# Nanobody edits against an alanine-rich face of a DUF3168 protein

How do you grip a surface that offers so few handles? This site on a DUF3168 domain-containing protein from Pseudomonadota consists of helices and loops rich in alanine and glycine. Such residues present little more than methyl groups and backbone, leaving a binder to work with shape and scattered polar groups. All structures and binding outcomes here were computed, and none was measured in an experiment.

Target: MSAERSFHAALLAGLRAGLGAQVNAIVQGPSATAAAPYVELGELLAGDWSTKDAAGRELRSLVLIRDGSDVPDRAQALGDAAEAALSSLGPALGDWRLVSLVLIRRRLVRERPGWLVLLEHRARLLAG

Starting nanobody: QVQLQESGGGLVQPGGSLRLSCAASGSTFSDNIMGWYRQAPGKQRELVAAIFPNGNTKYADSVKGRFTISRDNAKNTVYLQMNSLKPEDTAVYYCTAISIATAKEYWGQGTQVTVSS

Here is the predicted structure of the unmutated complex.
Amino acid sequence: MSAERSFHAALLAGLRAGLGAQVNAIVQGPSATAAAPYVELGELLAGDWSTKDAAGRELRSLVLIRDGSDVPDRAQALGDAAEAALSSLGPALGDWRLVSLVLIRRRLVRERPGWLVLLEHRARLLAG
Amino acid sequence: QVQLQESGGGLVQPGGSLRLSCAASGSTFSDNIMGWYRQAPGKQRELVAAIFPNGNTKYADSVKGRFTISRDNAKNTVYLQMNSLKPEDTAVYYCTAISIATAKEYWGQGTQVTVSS
């Protein structure tokens, strides 16, 4: 399985385990029908990160958490839970090793209605 | 395919203890996030506890401090030690596995836990 597929599966598994009971849905890509609170797996970007000894990939992921409350407290708590769940992934992701998973940026965005927490991570994976 | 079989449920008085076991077969156990969900009559399923391959755990607030999840990779088994049981803990408890490699979810058939005088 490719690094992209392995990491995407790991993101989904971690979010389900960590937030599945607290949200109405965890969706892959945009959904017109998901009811807040919900989590969306957004864009996944991939680039080469190979070493001389192993094939490698660098991935950038986007996790969006939407809540409908007029205050941001639940969205922020869900963001905290998502970060905690993702930090528990690895080191083995199928045929790949998760070398690092780093939060690049966390954003809180006012939406109408509700709030969005956006988590951007960088993952580095090596084959083997 | 992962197959999950729960055991250890039953009737217990308030304040008592039970230990649930879940034997897993069919795939690499050590690569799964293992967990327990529960569902009381008329309520939605809720997460009780989860344990990641690296040993990190997560608990519902309602059971924190009373329940302990653990895993034995050599026996392909996950456990839920339930102490200080309350009537509110009455539910069918389901063992779950989530493959980190595929994100597939697997569910056991459930075991009844009843906390009553």

Numbering runs sequentially along each chain, without an antibody scheme. Each variant was built on the baseline, the best design up to that point, and compared with it.

## I33W

I33W, in CDR1, was predicted to bind far more weakly. The isoleucine had rested against target A13 and A17, whereas the tryptophan variant could not be placed reliably. An indole may be too large for that spot on the helix. The starting design remained the baseline.

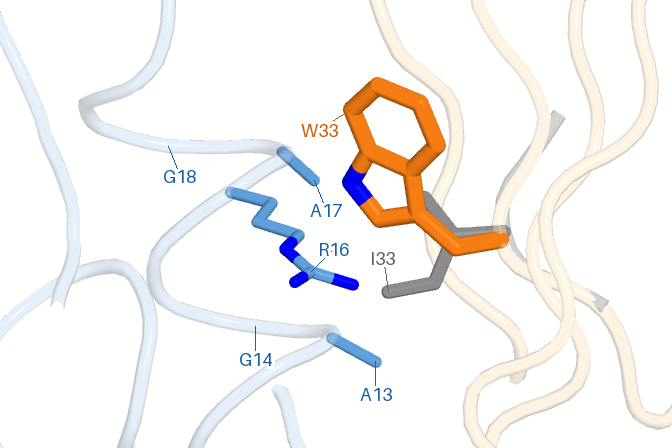
I33W on the earlier design's pose, with the old side chain gray, the new one orange and target residues, including A13 and A17, blue. Only one of the repeated predictions is pictured each time, with dashes for its possible hydrogen bonds; the discussion ignores those that don't recur across predictions.

## A50Y, S99F and T102Y

Combining A50Y in CDR2 with S99F and T102Y in CDR3 had a strongly negative predicted effect. The original residues only grazed the target: A50 at A17, S99 at A13, and T102 at M1 and A9. No dependable binding mode emerged with the aromatic rings, perhaps because of crowding, though none can be blamed individually. The set was dropped.

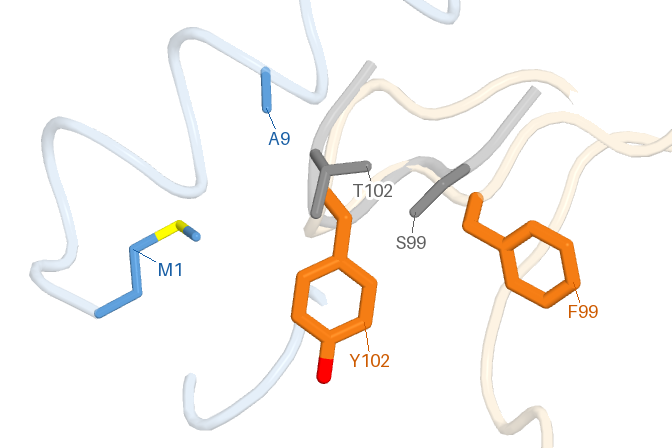
T102Y and S99F, with target M1 and A9.

## I100F

The CDR3 edit I100F came out far behind in the prediction and was discarded. I100 had lain against target A10 and formed a backbone-to-backbone hydrogen bond with it. With phenylalanine the placement became uncertain, suggesting that a rigid ring hindered this close approach.

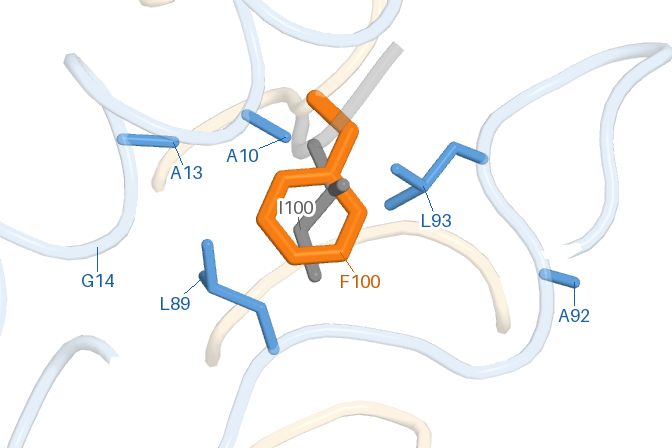
I100F among target A10, A13, L89, A92 and L93.

## I100S

I100S left predicted binding about the same. Serine gave up the packing against target A10 but preserved the backbone hydrogen bond, which therefore seemed to matter more than hydrophobic bulk. The baseline kept isoleucine.

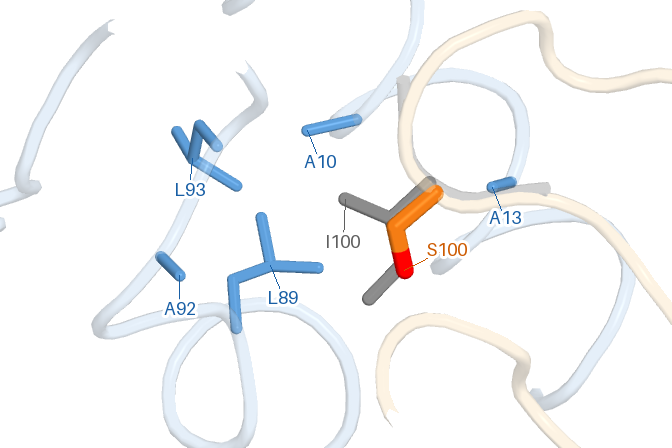
I100S near target A10, A13 and L93.

## N56V

In CDR2, N56V made no appreciable predicted difference and was not adopted. Valine still touched target S88 but could not replace the asparagine's hydrogen bond to it. The salt bridge from binder E105 to target R16 also disappeared, so neither polar interaction looked indispensable.

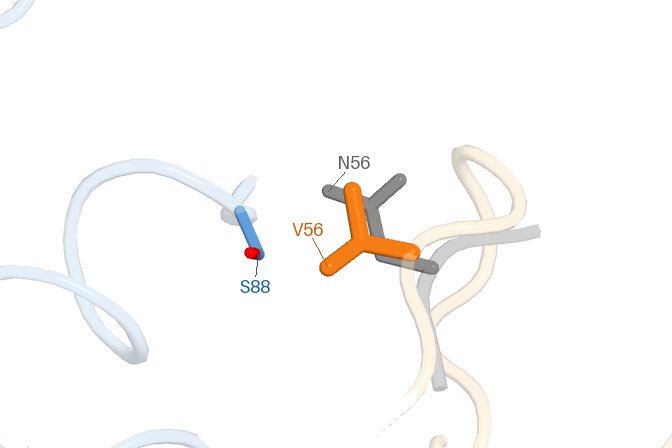
N56V beside target S88.

## I33L, S99I and E105D

With I33L, S99I and E105D, the nanobody was expected to be a much weaker binder. Its position on the target was unresolved, leaving the baseline unchanged. Leucine altered the branching that had met target A13 and A17, isoleucine added bulk at a marginal contact, and aspartate shortened the CDR3 side chain that reached target R16. Their effects could not be separated.

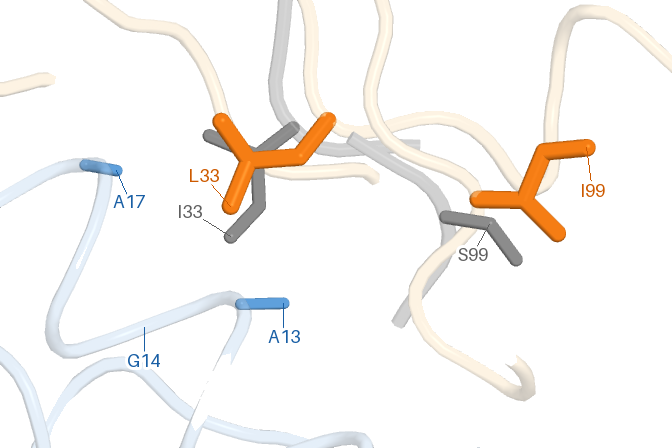
I33L and S99I, with target A13, G14 and A17.

## I33V, S99L and A101G

I33V, S99L and A101G together were predicted to impair binding severely and were set aside. No trustworthy complex was obtained. Valine shortened the side chain facing target A13 and A17, and leucine enlarged position 99. Glycine removed a CDR3 methyl group that had brushed target M1, S6, A9 and G94. Lost packing or a looser loop might have contributed.

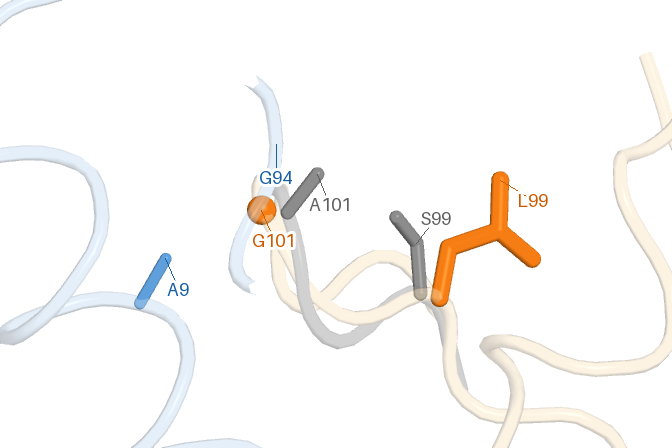
A101G and S99L, with target A9 and G94.

## F52G, N54S and K58R

The CDR2 combination F52G, N54S and K58R fell far behind in the prediction and was not retained. F52 had covered target A17 and S88, while N54 and K58 hydrogen-bonded to the backbone of target S88 and G18, respectively. The variant had no convincing placement. Removing the ring is a plausible cause, but both polar side chains changed reach too.

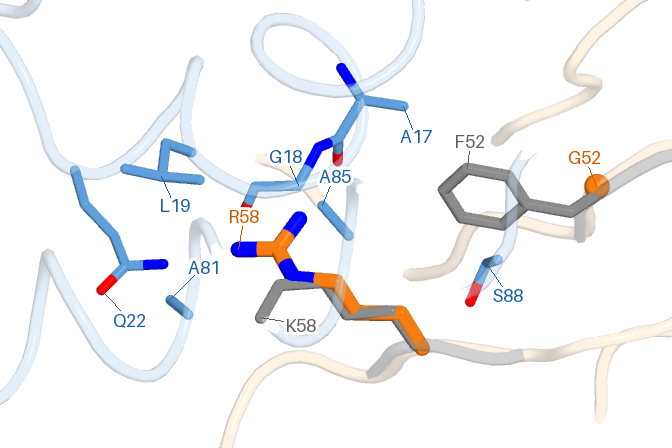
K58R and F52G on the earlier design's pose, near target A17, G18, Q22 and S88.

## I33L, F52Y and S99A

For I33L, F52Y and S99A, the predicted effect was sharply negative, and the baseline stood. Although each edit was chemically modest, the model could not settle on a complex. The residues at 33 and 52 had both leaned on target A17, so altered branching or an added hydroxyl may have disturbed a shared fit. The lost serine hydroxyl at 99 could not be excluded as a cause.

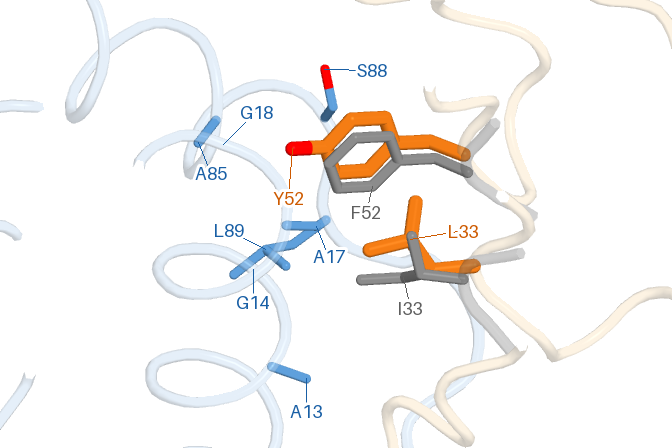
F52Y and I33L around target A13, A17, A85 and S88.

## I33L, N56D and I100L

The variant carrying I33L, N56D and I100L was predicted to bind much more weakly and was also dropped. The leucines reshaped side chains that had met target A13, A17 and A10, and aspartate put a charge beside target S88. Again, the new contacts could not be established. I33L recurred in these unfavorable sets, which cast suspicion on it without isolating it.

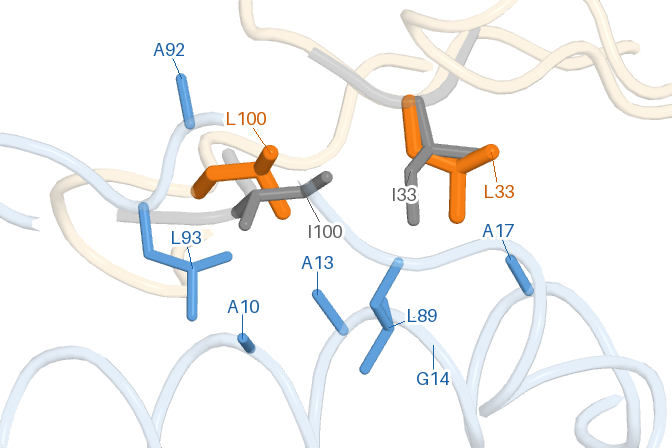
I100L and I33L on the earlier design's pose, with target A10, A13 and A17.

## A101L

A101L was predicted to bind far more tightly and became the baseline. Like alanine, leucine only skimmed the target, now reaching L93 instead of S6 while staying near M1, A9 and G94. Binder A103 also gained packing against target A13. CDR3 may have settled differently, but these small changes did not fully explain so large a gain.

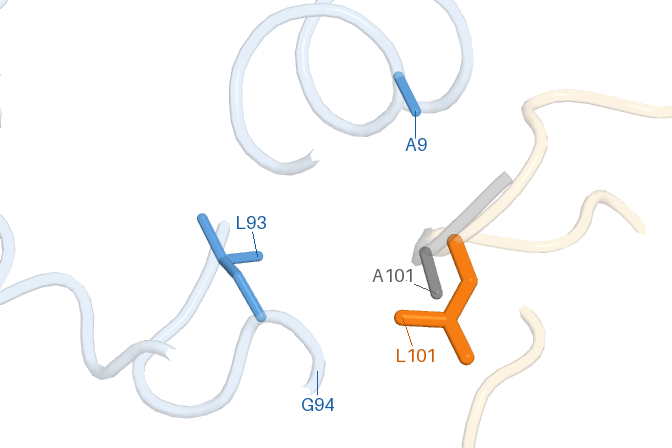
A101L near target A9, L93 and G94.

## I98L

I98L, in CDR3, was expected to give a much weaker binder. Leucine maintained contact with target R16 and A17 but lost A13, as did binder A103. Moving the branch one carbon outward apparently spoiled the loop's fit against the helix. Isoleucine stayed.

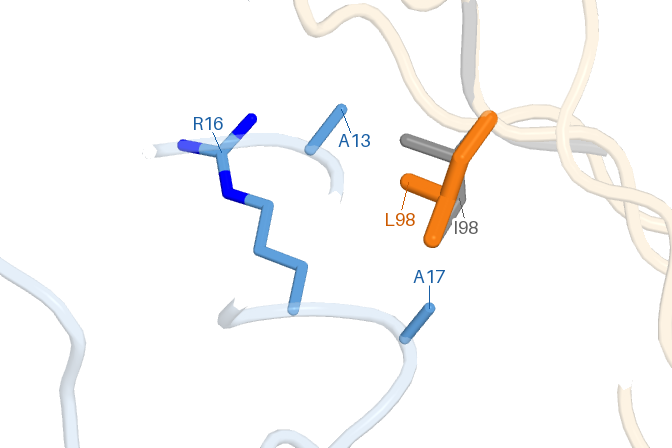
I98L against target A13, R16 and A17.

## T57P, K58N and L101A

T57P and K58N in CDR2, together with the reversal L101A, came out ahead in the prediction. In the baseline, K58 had simply rested on target G18. N58 kept that contact and hydrogen-bonded to the backbone of A17 and G18, as well as to Q22. A short amide, able to donate and accept hydrogen bonds, suits the exposed backbone at a helix end.

Position 57 made no lasting target contact as either residue, though proline may have stiffened the loop. The restored A101 sat against target L93, so leucine was not required in this setting. Binder framework residue L47 gained packing with target G20 and A21, and binder A50 with A17. In exchange, binder N54 lost its hydrogen bond to the S88 backbone, I98 its packing with A17, and A103 its packing with A13. The edits all entered the baseline, with no way to divide the credit.

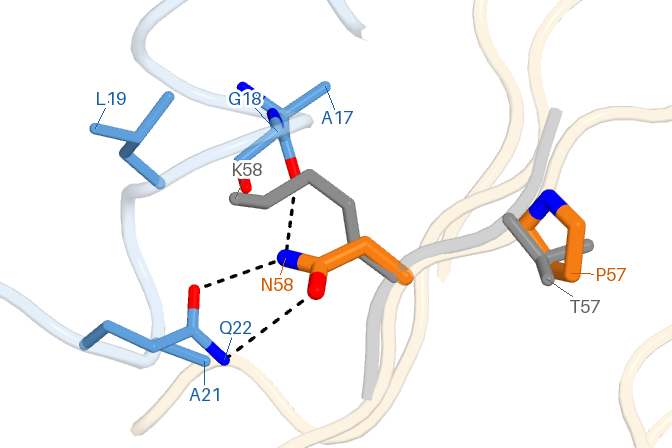
K58N and T57P, with the old binder laid onto the new pose near target A17, G18 and Q22.

## I100G

I100G was predicted to impair binding and was not kept. Glycine only brushed target A10 and L93, and the backbone hydrogen bond to A10 was gone. Since serine had preserved that bond in an earlier baseline, glycine's extra flexibility is a likelier explanation than lost bulk alone.

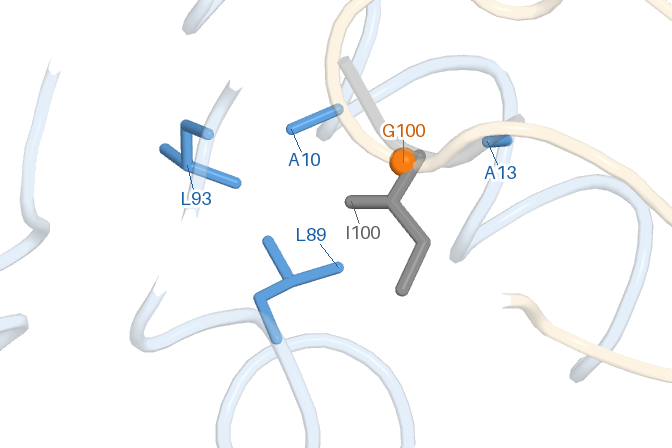
I100G near target A10 and L93.

## A50V

The predicted effect of A50V was strongly negative. Valine still met target A17, but binder L47 lost its contact with target G20. The extra methyl groups may have propped the surfaces apart, consistent with the earlier set containing A50Y. Alanine was retained.

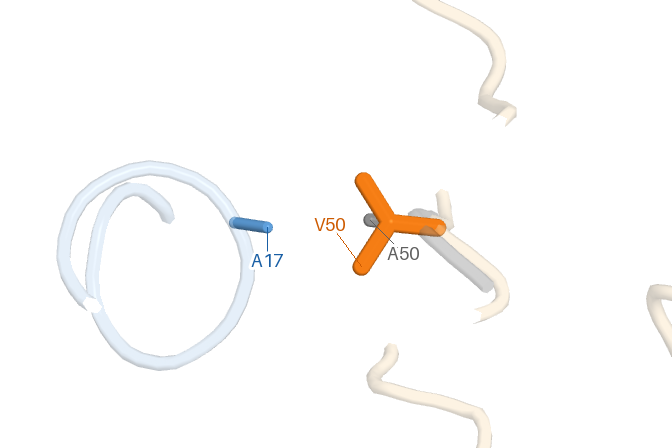
A50V facing target A17.

## I33T, N56L and A103R

I33T, N56L and A103R left the design far behind in the prediction, and it was discarded. The nanobody adopted a different pose. T33 hydrogen-bonded to the backbone of target V99 instead of covering A13 and A17, while L56 touched target S87 in place of the hydrogen bond to S88. In CDR3, A103 had nestled against target A9 and L12, whereas R103 lay against target W49 and T51 and bonded to the S50 backbone. Polar replacements at nonpolar contacts may have disfavored the original site.

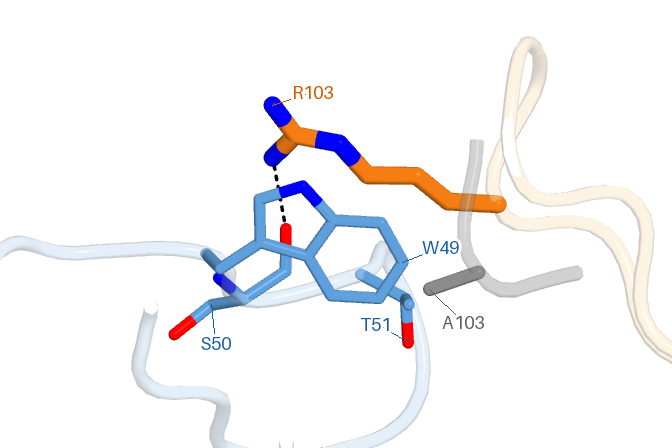
A103R, with the old binder laid onto the new pose beside target W49, S50 and T51.

## S99L

On its own, S99L was predicted to improve binding, and it joined the baseline. Serine had grazed target A13, and leucine made no persistent target contact, so the contacts did not explain the gain. An effect on CDR3 conformation is possible. Its earlier appearance in an unfavorable set, on another baseline, had been a poor guide to its effect here.

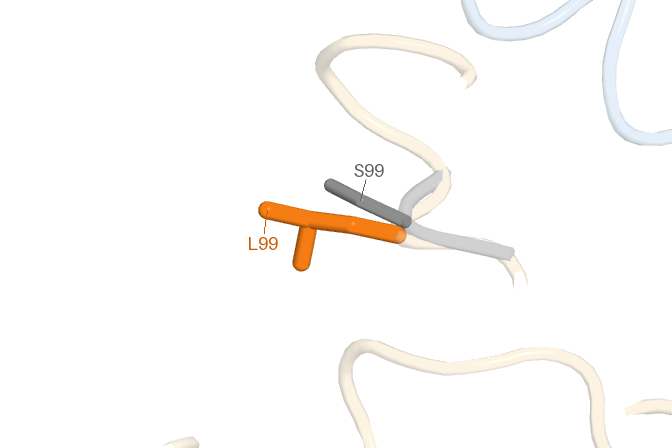
S99L, with no target residue close enough to be drawn.

## I33Y

I33Y was expected to produce a far weaker binder and was not adopted. The isoleucine's fit against target A13 and A17 gave way to an uncertain placement. As with tryptophan, an aromatic ring seemed too bulky here.

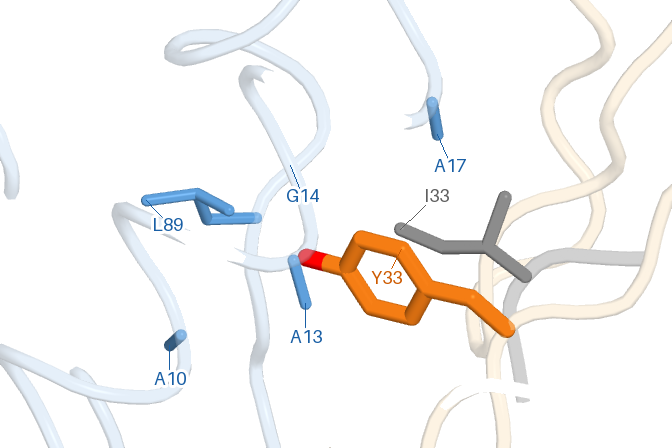
I33Y near target A10, A13, G14 and A17.

## The resulting design

The best design carried T57P, K58N and S99L. It had a confidently modelled interface and was predicted to bind far more tightly than the starting nanobody.

Final sequence: QVQLQESGGGLVQPGGSLRLSCAASGSTFSDNIMGWYRQAPGKQRELVAAIFPNGNPNYADSVKGRFTISRDNAKNTVYLQMNSLKPEDTAVYYCTAILIATAKEYWGQGTQVTVSS

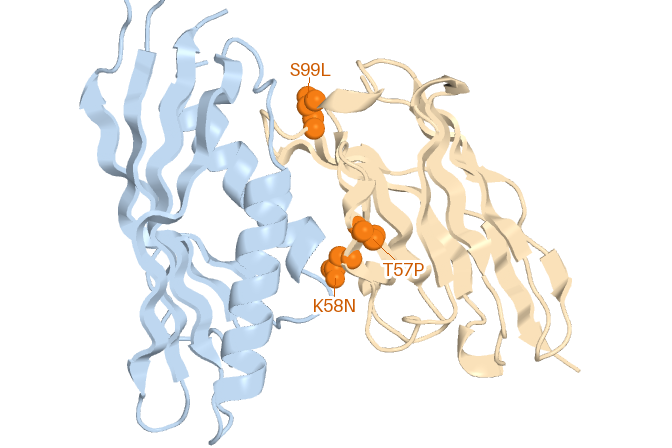
The final complex, with the target pale blue, the binder pale orange and side chains that differ from the start as orange spheres.

## What this target wants from a binder

The predictions favored a close nonpolar fit along the target helix from A9 to G18. Binder I33 and I98 met A13, while A50, F52 and framework L47 joined I33 around A17. F52 also spanned across to target A85 and S88. Small alanines at binder 103 and 101 sufficed against target A9 and L93, although leucine was favorable at 101 in one background.

The favored polar contacts came from the backbone of binder 100 to target A10, and from N58 to target A17, G18 and Q22, with the binder Y59 backbone also reaching Q22. Binder N54 and N56 bonded to target S88 and E105 paired with R16, though the N56 and E105 interactions appeared dispensable. Away from direct contact, the predictions preferred leucine at 99 and accepted proline at 57.

They argued against aromatic rings at binder 33 and 100, glycine at 100, valine at 50 and leucine at 98. Every variant that replaced I33 fared much worse, although most had other edits too. On this alanine-rich face, the predictions favored keeping side-chain size and branching closely matched to the helix and placing hydrogen-bonding groups where its backbone is accessible.